User: What surface of the transcription antitermination protein NusB does this 63-residue minibinder cover?

Target: MPRERFTDLRRKGRVAALQSLYAADVRGNFAESSLEWLAEDEQLPERAMSFAQELVEGVLARSQALDQVIQQFAPAWPVAQLAPVDRNILRIALLELLHNPDTPDKTAINEAVELAKVFGSDNSSKFVNGVLGSVIGNREVAYLATVGSQI

Starting binder: MTKEEYREIIDELFREFFEKHEAGKLSEKDFEKAQRKLVKLFFNVGGIDEKELAELMEFLEKQ

Structure prediction before any mutation:
């Protein structure tokens, strides 16, 4: 059987993180996101689970700040009115872009756009790509918003 | 139904199951099982599963 490559494991990790964050978000209990039931059902490889855990924990620790970045770079709609799958794709992607030096910018954006193509609505991938493109063009402003300091 | 309508229904079912659970009308195990099914329905790349959706809606009505 072919071995899963590192990029396939991280993609599986992003899908699992998205599922966990989405479920907690739509029920209104975001702080209780959990991956245990996904690990059992999907038989997720340990490295994919480890990456998913990193993403979930990172988003939960910064969720309010990540939402402020989304709102700043997608001002037409309140973040609370975005489709929950779209805003959680953006939360994951922004976490990776701004706080994970091991994820190249192109990878973070491409993976988010792919998640939006697979799991979003017809317009999700265009929306996600537009937001992340704007963030990249203004990275310093976006980063400062996530750390809560303003100089 | 459209894909957007399907997903909106799933989002609403998440909230309704949570509200039943908070009101003590749904066991923890049934709530967790419904959560898992709703996630699988939303993230199903094979498309819309109207039968499973209808079964969840019927189950919820009985609670």
């Amino acid at each position: 059987m072919p071995r899963e490559r590192f990029t396939d494991l991280r993609r599986k990790g992003r899908v699992a993180a998205l599922q966990s964050l989405y479920a907690a978000d739509v029920r209104g209990n975001f702080a209780e996101s959990s991956l245990e039931w996904l690990a059992e059902d999907e038989q997720l490889p340990e490295r994919a689970m480890s990456f998913a855990q990193e993403l979930v924990e990172g988003v939960l620790a910064r969720s309010q700040a990540l939402d402020q970045v989304i709102q700043q770079f997608a001002p037409a709609w309140p973040v609370a009115q975005l489709a929950p799958v779209d805003r959680n794709i953006l939360r994951i992607a922004l976490l990776e872009l701004l706080h994970n030096p091991d994820t190249p910018d192109k990878t973070a954006i491409n993976e988010a756009v792919e998640l939006a193509k697979v799991f979003g609505s017809d317009n999700s991938s265009k929306f996600v790509n537009g937001v992340l493109g704007s963030v990249i063009g203004n990275r310093e402003v976006a980063y400062l918003a996530t750390v809560g300091s303003q100089i | 139904m459209t894909k957007e309508e399907y997903r909106e229904i799933i989002d609403e079912l998440f909230r309704e199951f949570f509200e039943k659970h908070e009101a003590g009308k749904l066991s923890e195990k049934d709530f967790e099982k419904a959560q898992r099914k709703l996630v699988k329905l939303f993230f199903n790349v094979g498309g819309i599963d109207e039968k499973e959706l209808a079964e969840l809606m019927e189950f919820l009505e009985k609670q």

Reply: A mostly helical one. The target's Leu18, Tyr22, Val85 and Phe119 form a hydrophobic patch, which continues across Ala23 and Val26 toward Arg27 and Trp37. All structures and outcomes here are computed predictions, not laboratory measurements. Mutations are always in the binder, and three-letter names mean target residues unless marked otherwise.

User: The first trial changes lysine 40, which forms a salt bridge with Asp41, to histidine. Does the variant lose or gain affinity?

Reply: It gains a lot of predicted affinity and becomes the parent sequence. The histidine has no stable contact, but binder Arg36 now reaches Glu40 and the backbone of Trp37. These contacts do not readily explain so large a gain.

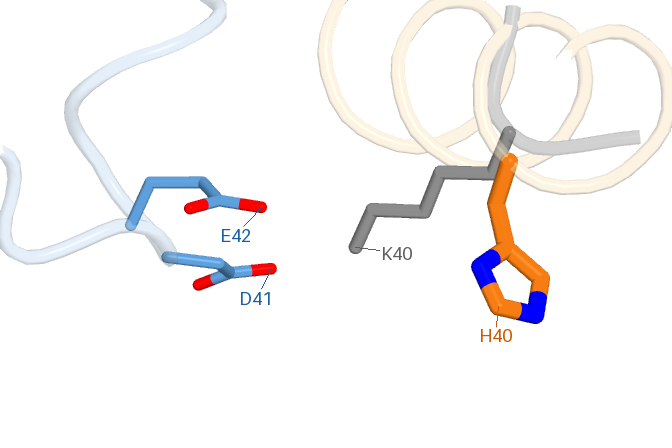
Lysine 40 to histidine near Asp41 and Glu42, with the old side chain gray, the new one orange and target residues blue. Dashes in these pictures mark polar contacts in a single prediction; the description keeps to bonds found in a majority of the models.

User: Phenylalanine 18 touches Arg27 and Asn29, phenylalanine 42 touches Tyr22 and Val85, and loop valine 45 grazes Val118 and Phe119. Is binding better after changing them to alanine, arginine and glutamate, respectively?

Reply: Better, yes, in the prediction, so all three carry forward. The alanine keeps Arg27, the glutamate rests on Val118, and the arginine retains its predecessor's partners while hydrogen bonding to Phe119's backbone. That bond may help, though no mutation is isolated.

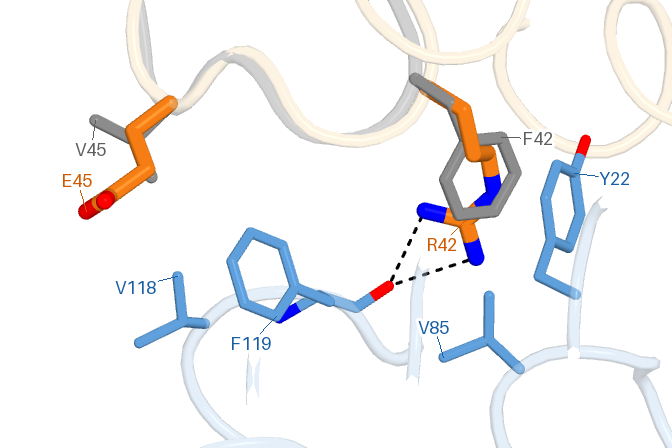
Phenylalanine 42 to arginine and valine 45 to glutamate, with Tyr22, Val85, Val118 and Phe119.

User: Phenylalanine 14 covers Tyr22, Ala23 and Val26; arginine 36 meets Trp37, Glu40 and Asp41; phenylalanine 43 occupies the hydrophobic patch. Suppose they become arginine, valine and leucine. Is that an upgrade?

Reply: No, a large predicted downgrade. No reliable pose emerges, so contacts cannot explain it, though placing a charge on nonpolar surface may contribute.

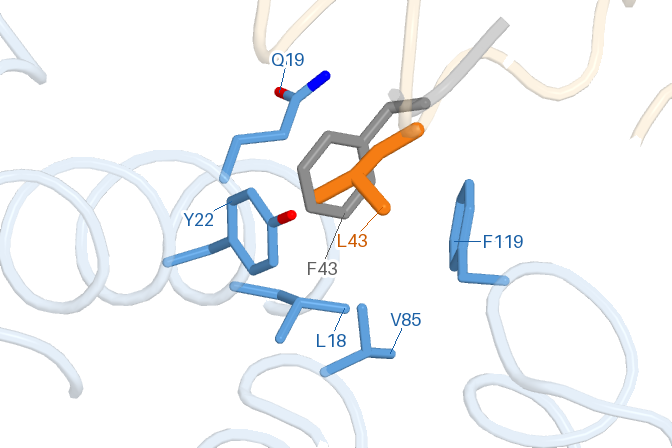
Phenylalanine 43 to leucine, with Leu18, Gln19, Tyr22, Val85 and Phe119.

User: Aspartate 11 hydrogen bonds to Tyr22, glutamate 32 touches Trp37, and valine 39 meets Gln19, Tyr22 and Trp37. Tell me plainly whether changing them to histidine, methionine and serine helps or harms.

Reply: It greatly harms predicted binding. In a different pose, the histidine bonds to the backbone of Lys117 and Val118, the methionine contacts Gln19, Ala23 and Trp37, and the serine bonds to Gln19. Losing contacts with Tyr22 may unseat the binder.

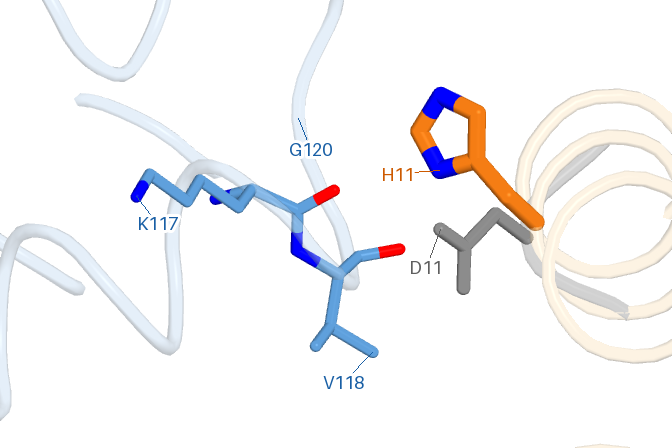
Aspartate 11 to histidine near Lys117, Val118 and Gly120, with the old binder overlaid on the new pose.

User: Alanine 18 touches Arg27. Is complex formation favoured or disfavoured by alanine 18 to valine?

Reply: Favoured, as modelled, and this becomes the parent sequence. Valine reaches Val26 as well as Arg27, while binder Glu32 trades Trp37 for a salt bridge with Arg27. A little more nonpolar bulk probably improves the fit.

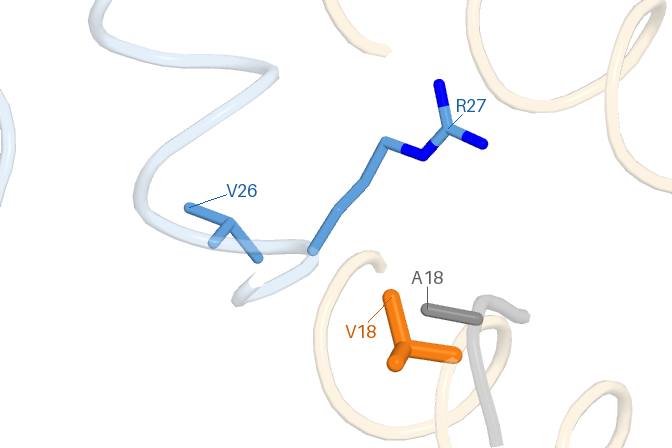
Alanine 18 to valine, with Val26 and Arg27.

User: Glutamate 4 touches Ser121, arginine 15 brushes Val26 and Pro84, and phenylalanine 31 leans on Arg27. Would changing them to glutamine, tryptophan and glutamine be a gain or a loss?

Reply: A large predicted loss. None of the replacements holds a contact, the pose shifts, and binder Asp11 leaves Tyr22. Losing the ring against Arg27 is one possible cause.

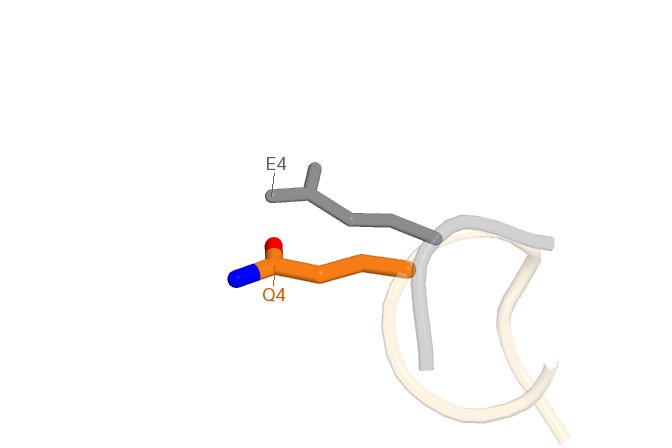
Glutamate 4 to glutamine, with the old binder overlaid on the new pose and no target residue near enough to draw.

User: Arginine 7 bonds to the backbone of Val118 and Gly120, arginine 15 skims the target, and glutamine 35 bonds to Arg27. Does changing them to asparagine, valine and glutamate lose or gain affinity?

Reply: Neither, by the prediction, so the parent sequence stays. The asparagine and valine make only glancing contact, while the glutamate forms a salt bridge with Arg27. That pairing may offset the lost backbone bonds.

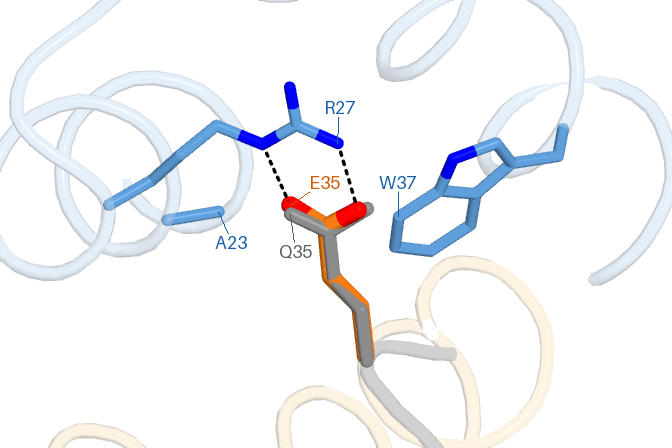
Glutamine 35 to glutamate, with Ala23, Arg27 and Trp37.

User: Besides bonding to Arg27, glutamine 35 rests on Trp37. Is binding better after glutamine 35 to phenylalanine?

Reply: No, it is predicted to be much worse. The ring lies against Ala23, Val26 and Arg27, and binder Phe14 loses Ala23. It probably crowds that neighbour while depriving Arg27 of a polar partner.

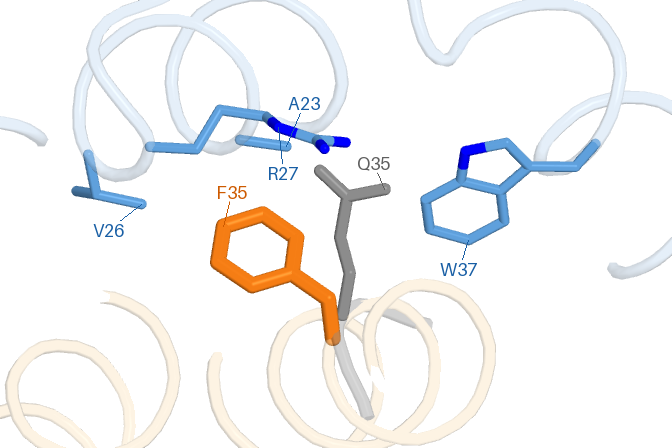
Glutamine 35 to phenylalanine, with Ala23, Val26, Arg27 and Trp37.

User: Phenylalanine 43, on the second helix, contacts Leu18, Gln19, Tyr22, Val85 and Phe119. Suppose it changes to isoleucine. Is that an upgrade?

Reply: No, more of a wash in the model, and it is not kept. Isoleucine retains all those partners and adds a backbone hydrogen bond with Gln19, suggesting that hydrophobic coverage matters more than aromaticity.

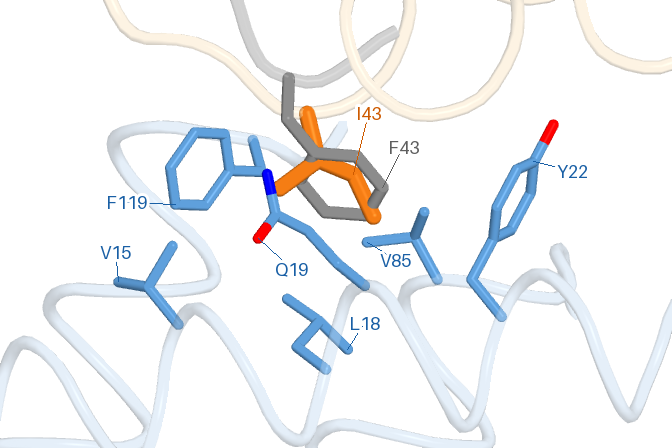
Phenylalanine 43 to isoleucine, with Leu18, Gln19, Tyr22, Val85 and Phe119.

User: Phenylalanine 14, arginine 42 and phenylalanine 43 all contact Tyr22. Does changing them to valine, valine and threonine help or harm?

Reply: It harms predicted binding severely. Position 14 keeps only Val26, position 42 loses its bond to Phe119, and the threonine bonds to Gln19 but gives up Leu18, Tyr22 and Val85. Together, the smaller side chains probably leave the patch underfilled.

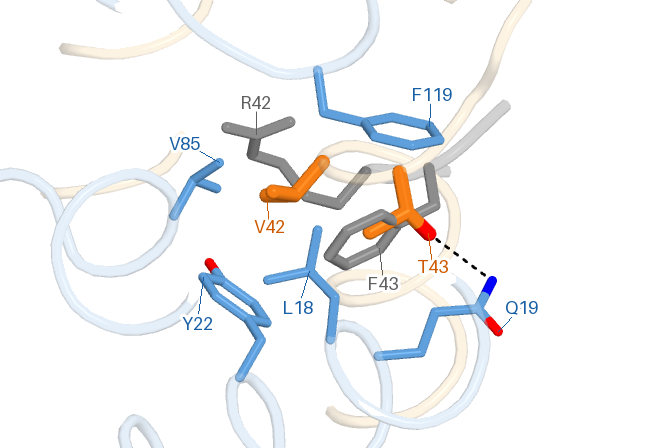
Phenylalanine 43 to threonine and arginine 42 to valine, with Leu18, Gln19, Tyr22, Val85 and Phe119.

User: Valine 18 sits against Val26 and Arg27. Is complex formation favoured or disfavoured by valine 18 to glutamate?

Reply: Disfavoured, by the prediction. Glutamate gains a salt bridge with Arg27 and a hydrogen bond to Asn29, but loses Val26, and binder Arg7 releases Val118. The polar gains apparently do not repay those losses.

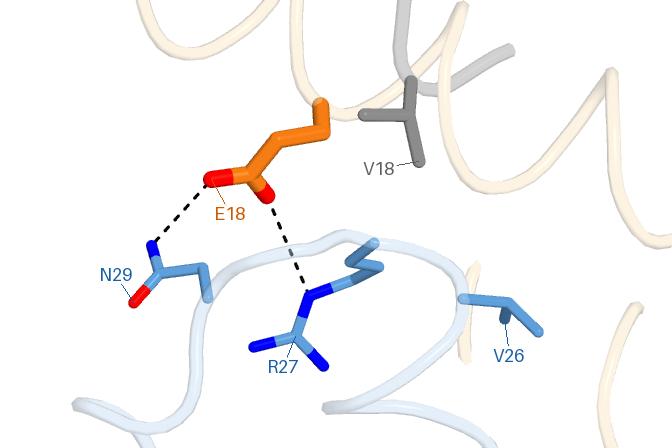
Valine 18 to glutamate, with Val26, Arg27 and Asn29.

User: Arginine 7 holds the backbone around Phe119, valine 18 meets Val26 and Arg27, and phenylalanine 43 fills the patch. Would changing them to valine, glutamine and leucine be a gain or a loss?

Reply: A heavy computed loss. The pose shifts, positions 7 and 18 lose steady contact, and the leucine misses Val85. Loosening both ends of the first helix may be responsible, but the effects cannot be separated.

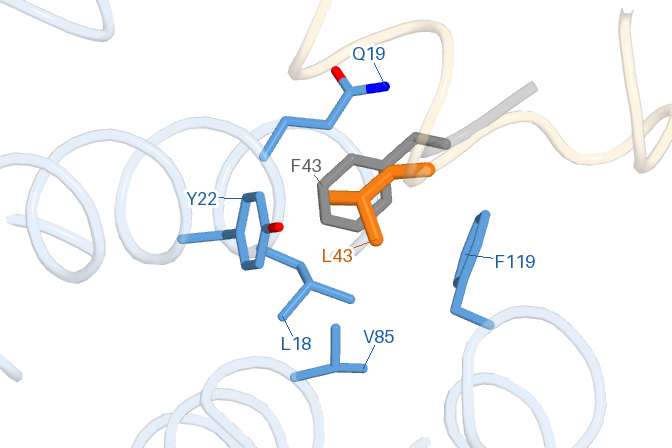
Phenylalanine 43 to leucine, with Leu18, Gln19, Tyr22, Val85 and Phe119.

User: In that same hydrophobic patch, does phenylalanine 43 to histidine lose or gain affinity?

Reply: It loses a great deal of predicted affinity. The binder cannot be placed with confidence, so there are no contacts to interpret. Histidine is plausibly too polar for a site that accepts phenylalanine and isoleucine.

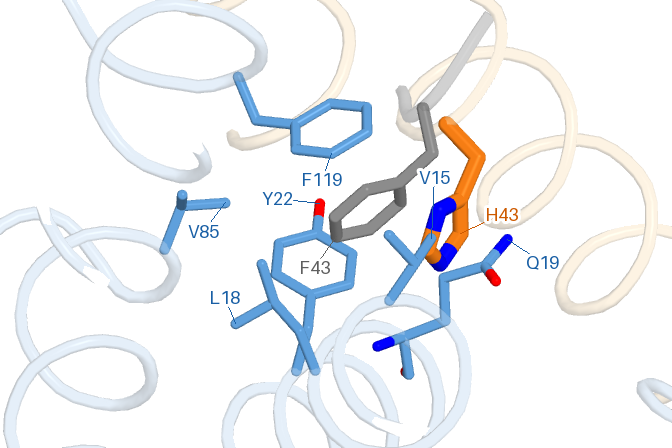
Phenylalanine 43 to histidine, overlaid on the parent sequence's pose, with Leu18, Tyr22, Val85 and Phe119.

User: Back at the contact with Val26 and Arg27, is binding better after valine 18 to tyrosine?

Reply: No, modelled binding is worse. Like glutamate, tyrosine keeps Arg27 and bonds to Asn29 but leaves Val26, and binder Arg7 again loses Val118. Longer side chains here may nudge the first helix.

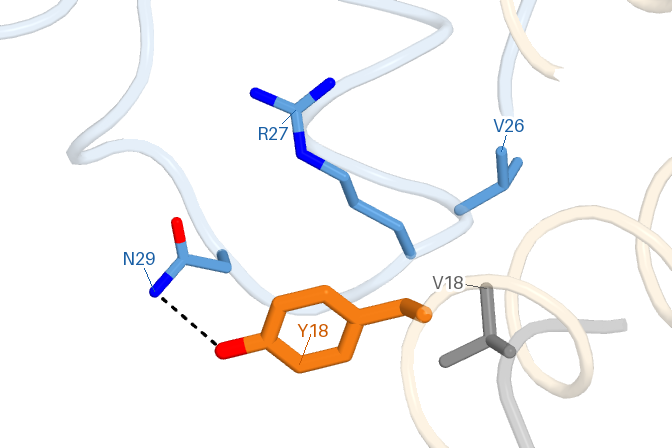
Valine 18 to tyrosine, with Val26, Arg27 and Asn29.

User: Glutamate 4 touches Ser121, near the similarly charged Asp122. Suppose it changes to phenylalanine. Would that be an upgrade?

Reply: No, a predicted wash, and the parent sequence stays. The ring keeps Ser121 and removes the like-charge pairing, but binder Val18 loses Val26 and binder Glu32 loses its salt bridge. The effects may cancel, or this position may matter little.

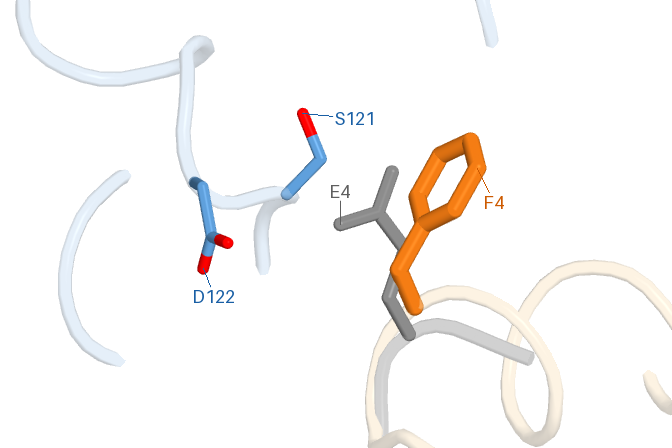
Glutamate 4 to phenylalanine, with Ser121 and Asp122.

User: Phenylalanine 14, on the first helix, spans Tyr22, Ala23, Val26 and Arg27. Tell me plainly whether phenylalanine 14 to lysine helps or harms.

Reply: It harms predicted binding greatly. Lysine still touches Tyr22, Ala23 and Val26, even bonding to the backbone of the first two, but loses Arg27. A flexible, charged chain probably covers this surface less well than a broad ring.

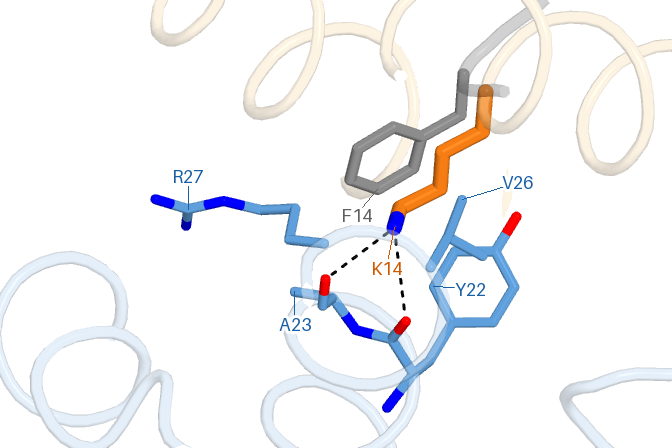
Phenylalanine 14 to lysine, with Tyr22, Ala23, Val26 and Arg27.

User: Glutamate 4 meets Ser121, phenylalanine 14 covers that same surface, and arginine 42 contacts Tyr22, Val85 and Phe119. Would changing them to arginine, aspartate and proline be a gain or a loss?

Reply: A large loss, as predicted. The new arginine finds no lasting partner, the aspartate pairs with Arg27 but leaves Tyr22 and Ala23, and the proline keeps only Tyr22. Lost packing and proline's tendency to disrupt helices could both contribute.

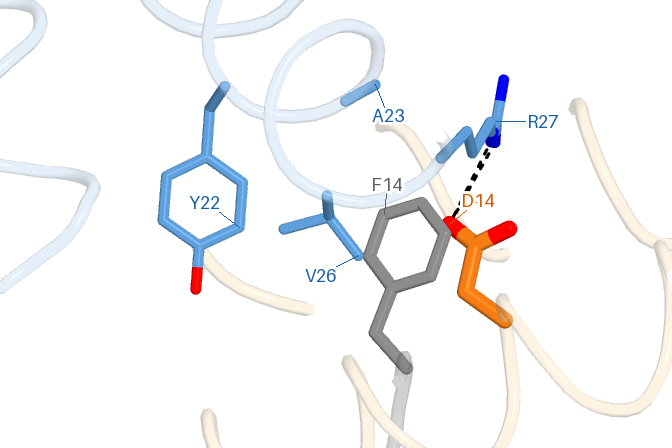
Phenylalanine 14 to aspartate, with Tyr22, Ala23, Val26 and Arg27.

User: Which design ranks best overall?

Reply: The one combining lysine 40 to histidine, phenylalanine 42 to arginine, valine 45 to glutamate and, by way of alanine, phenylalanine 18 to valine. It is predicted to bind far better than the start, with a confidently modelled interface.

Final binder: MTKEEYREIIDELFREFVEKHEAGKLSEKDFEKAQRKLVHLRFNEGGIDEKELAELMEFLEKQ

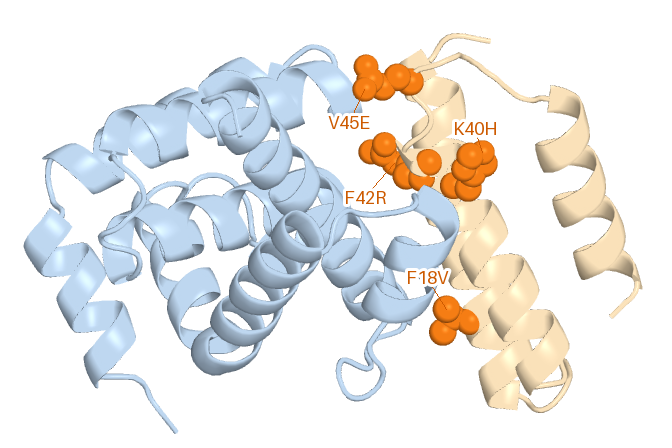
The final complex, with the target pale blue, the binder pale orange and side chains that differ from the start as orange spheres.

User: What does this target want from a binder?

Reply: The predictions favour hydrophobic anchors around the target's Tyr22: phenylalanine at binder position 14, and phenylalanine or isoleucine at 43. They favour compact valine at 18, a polar partner for Arg27 at 35, and histidine over lysine at 40. Binder Arg7, Asp11 and Arg42 supply hydrogen bonds and binder Val39 adds packing, though none is tested alone.

They disfavour charged or polar replacements for the anchors, long side chains at 18 and a bulky ring at 35, and they suggest that new hydrogen bonds and salt bridges seldom make up for lost nonpolar packing here.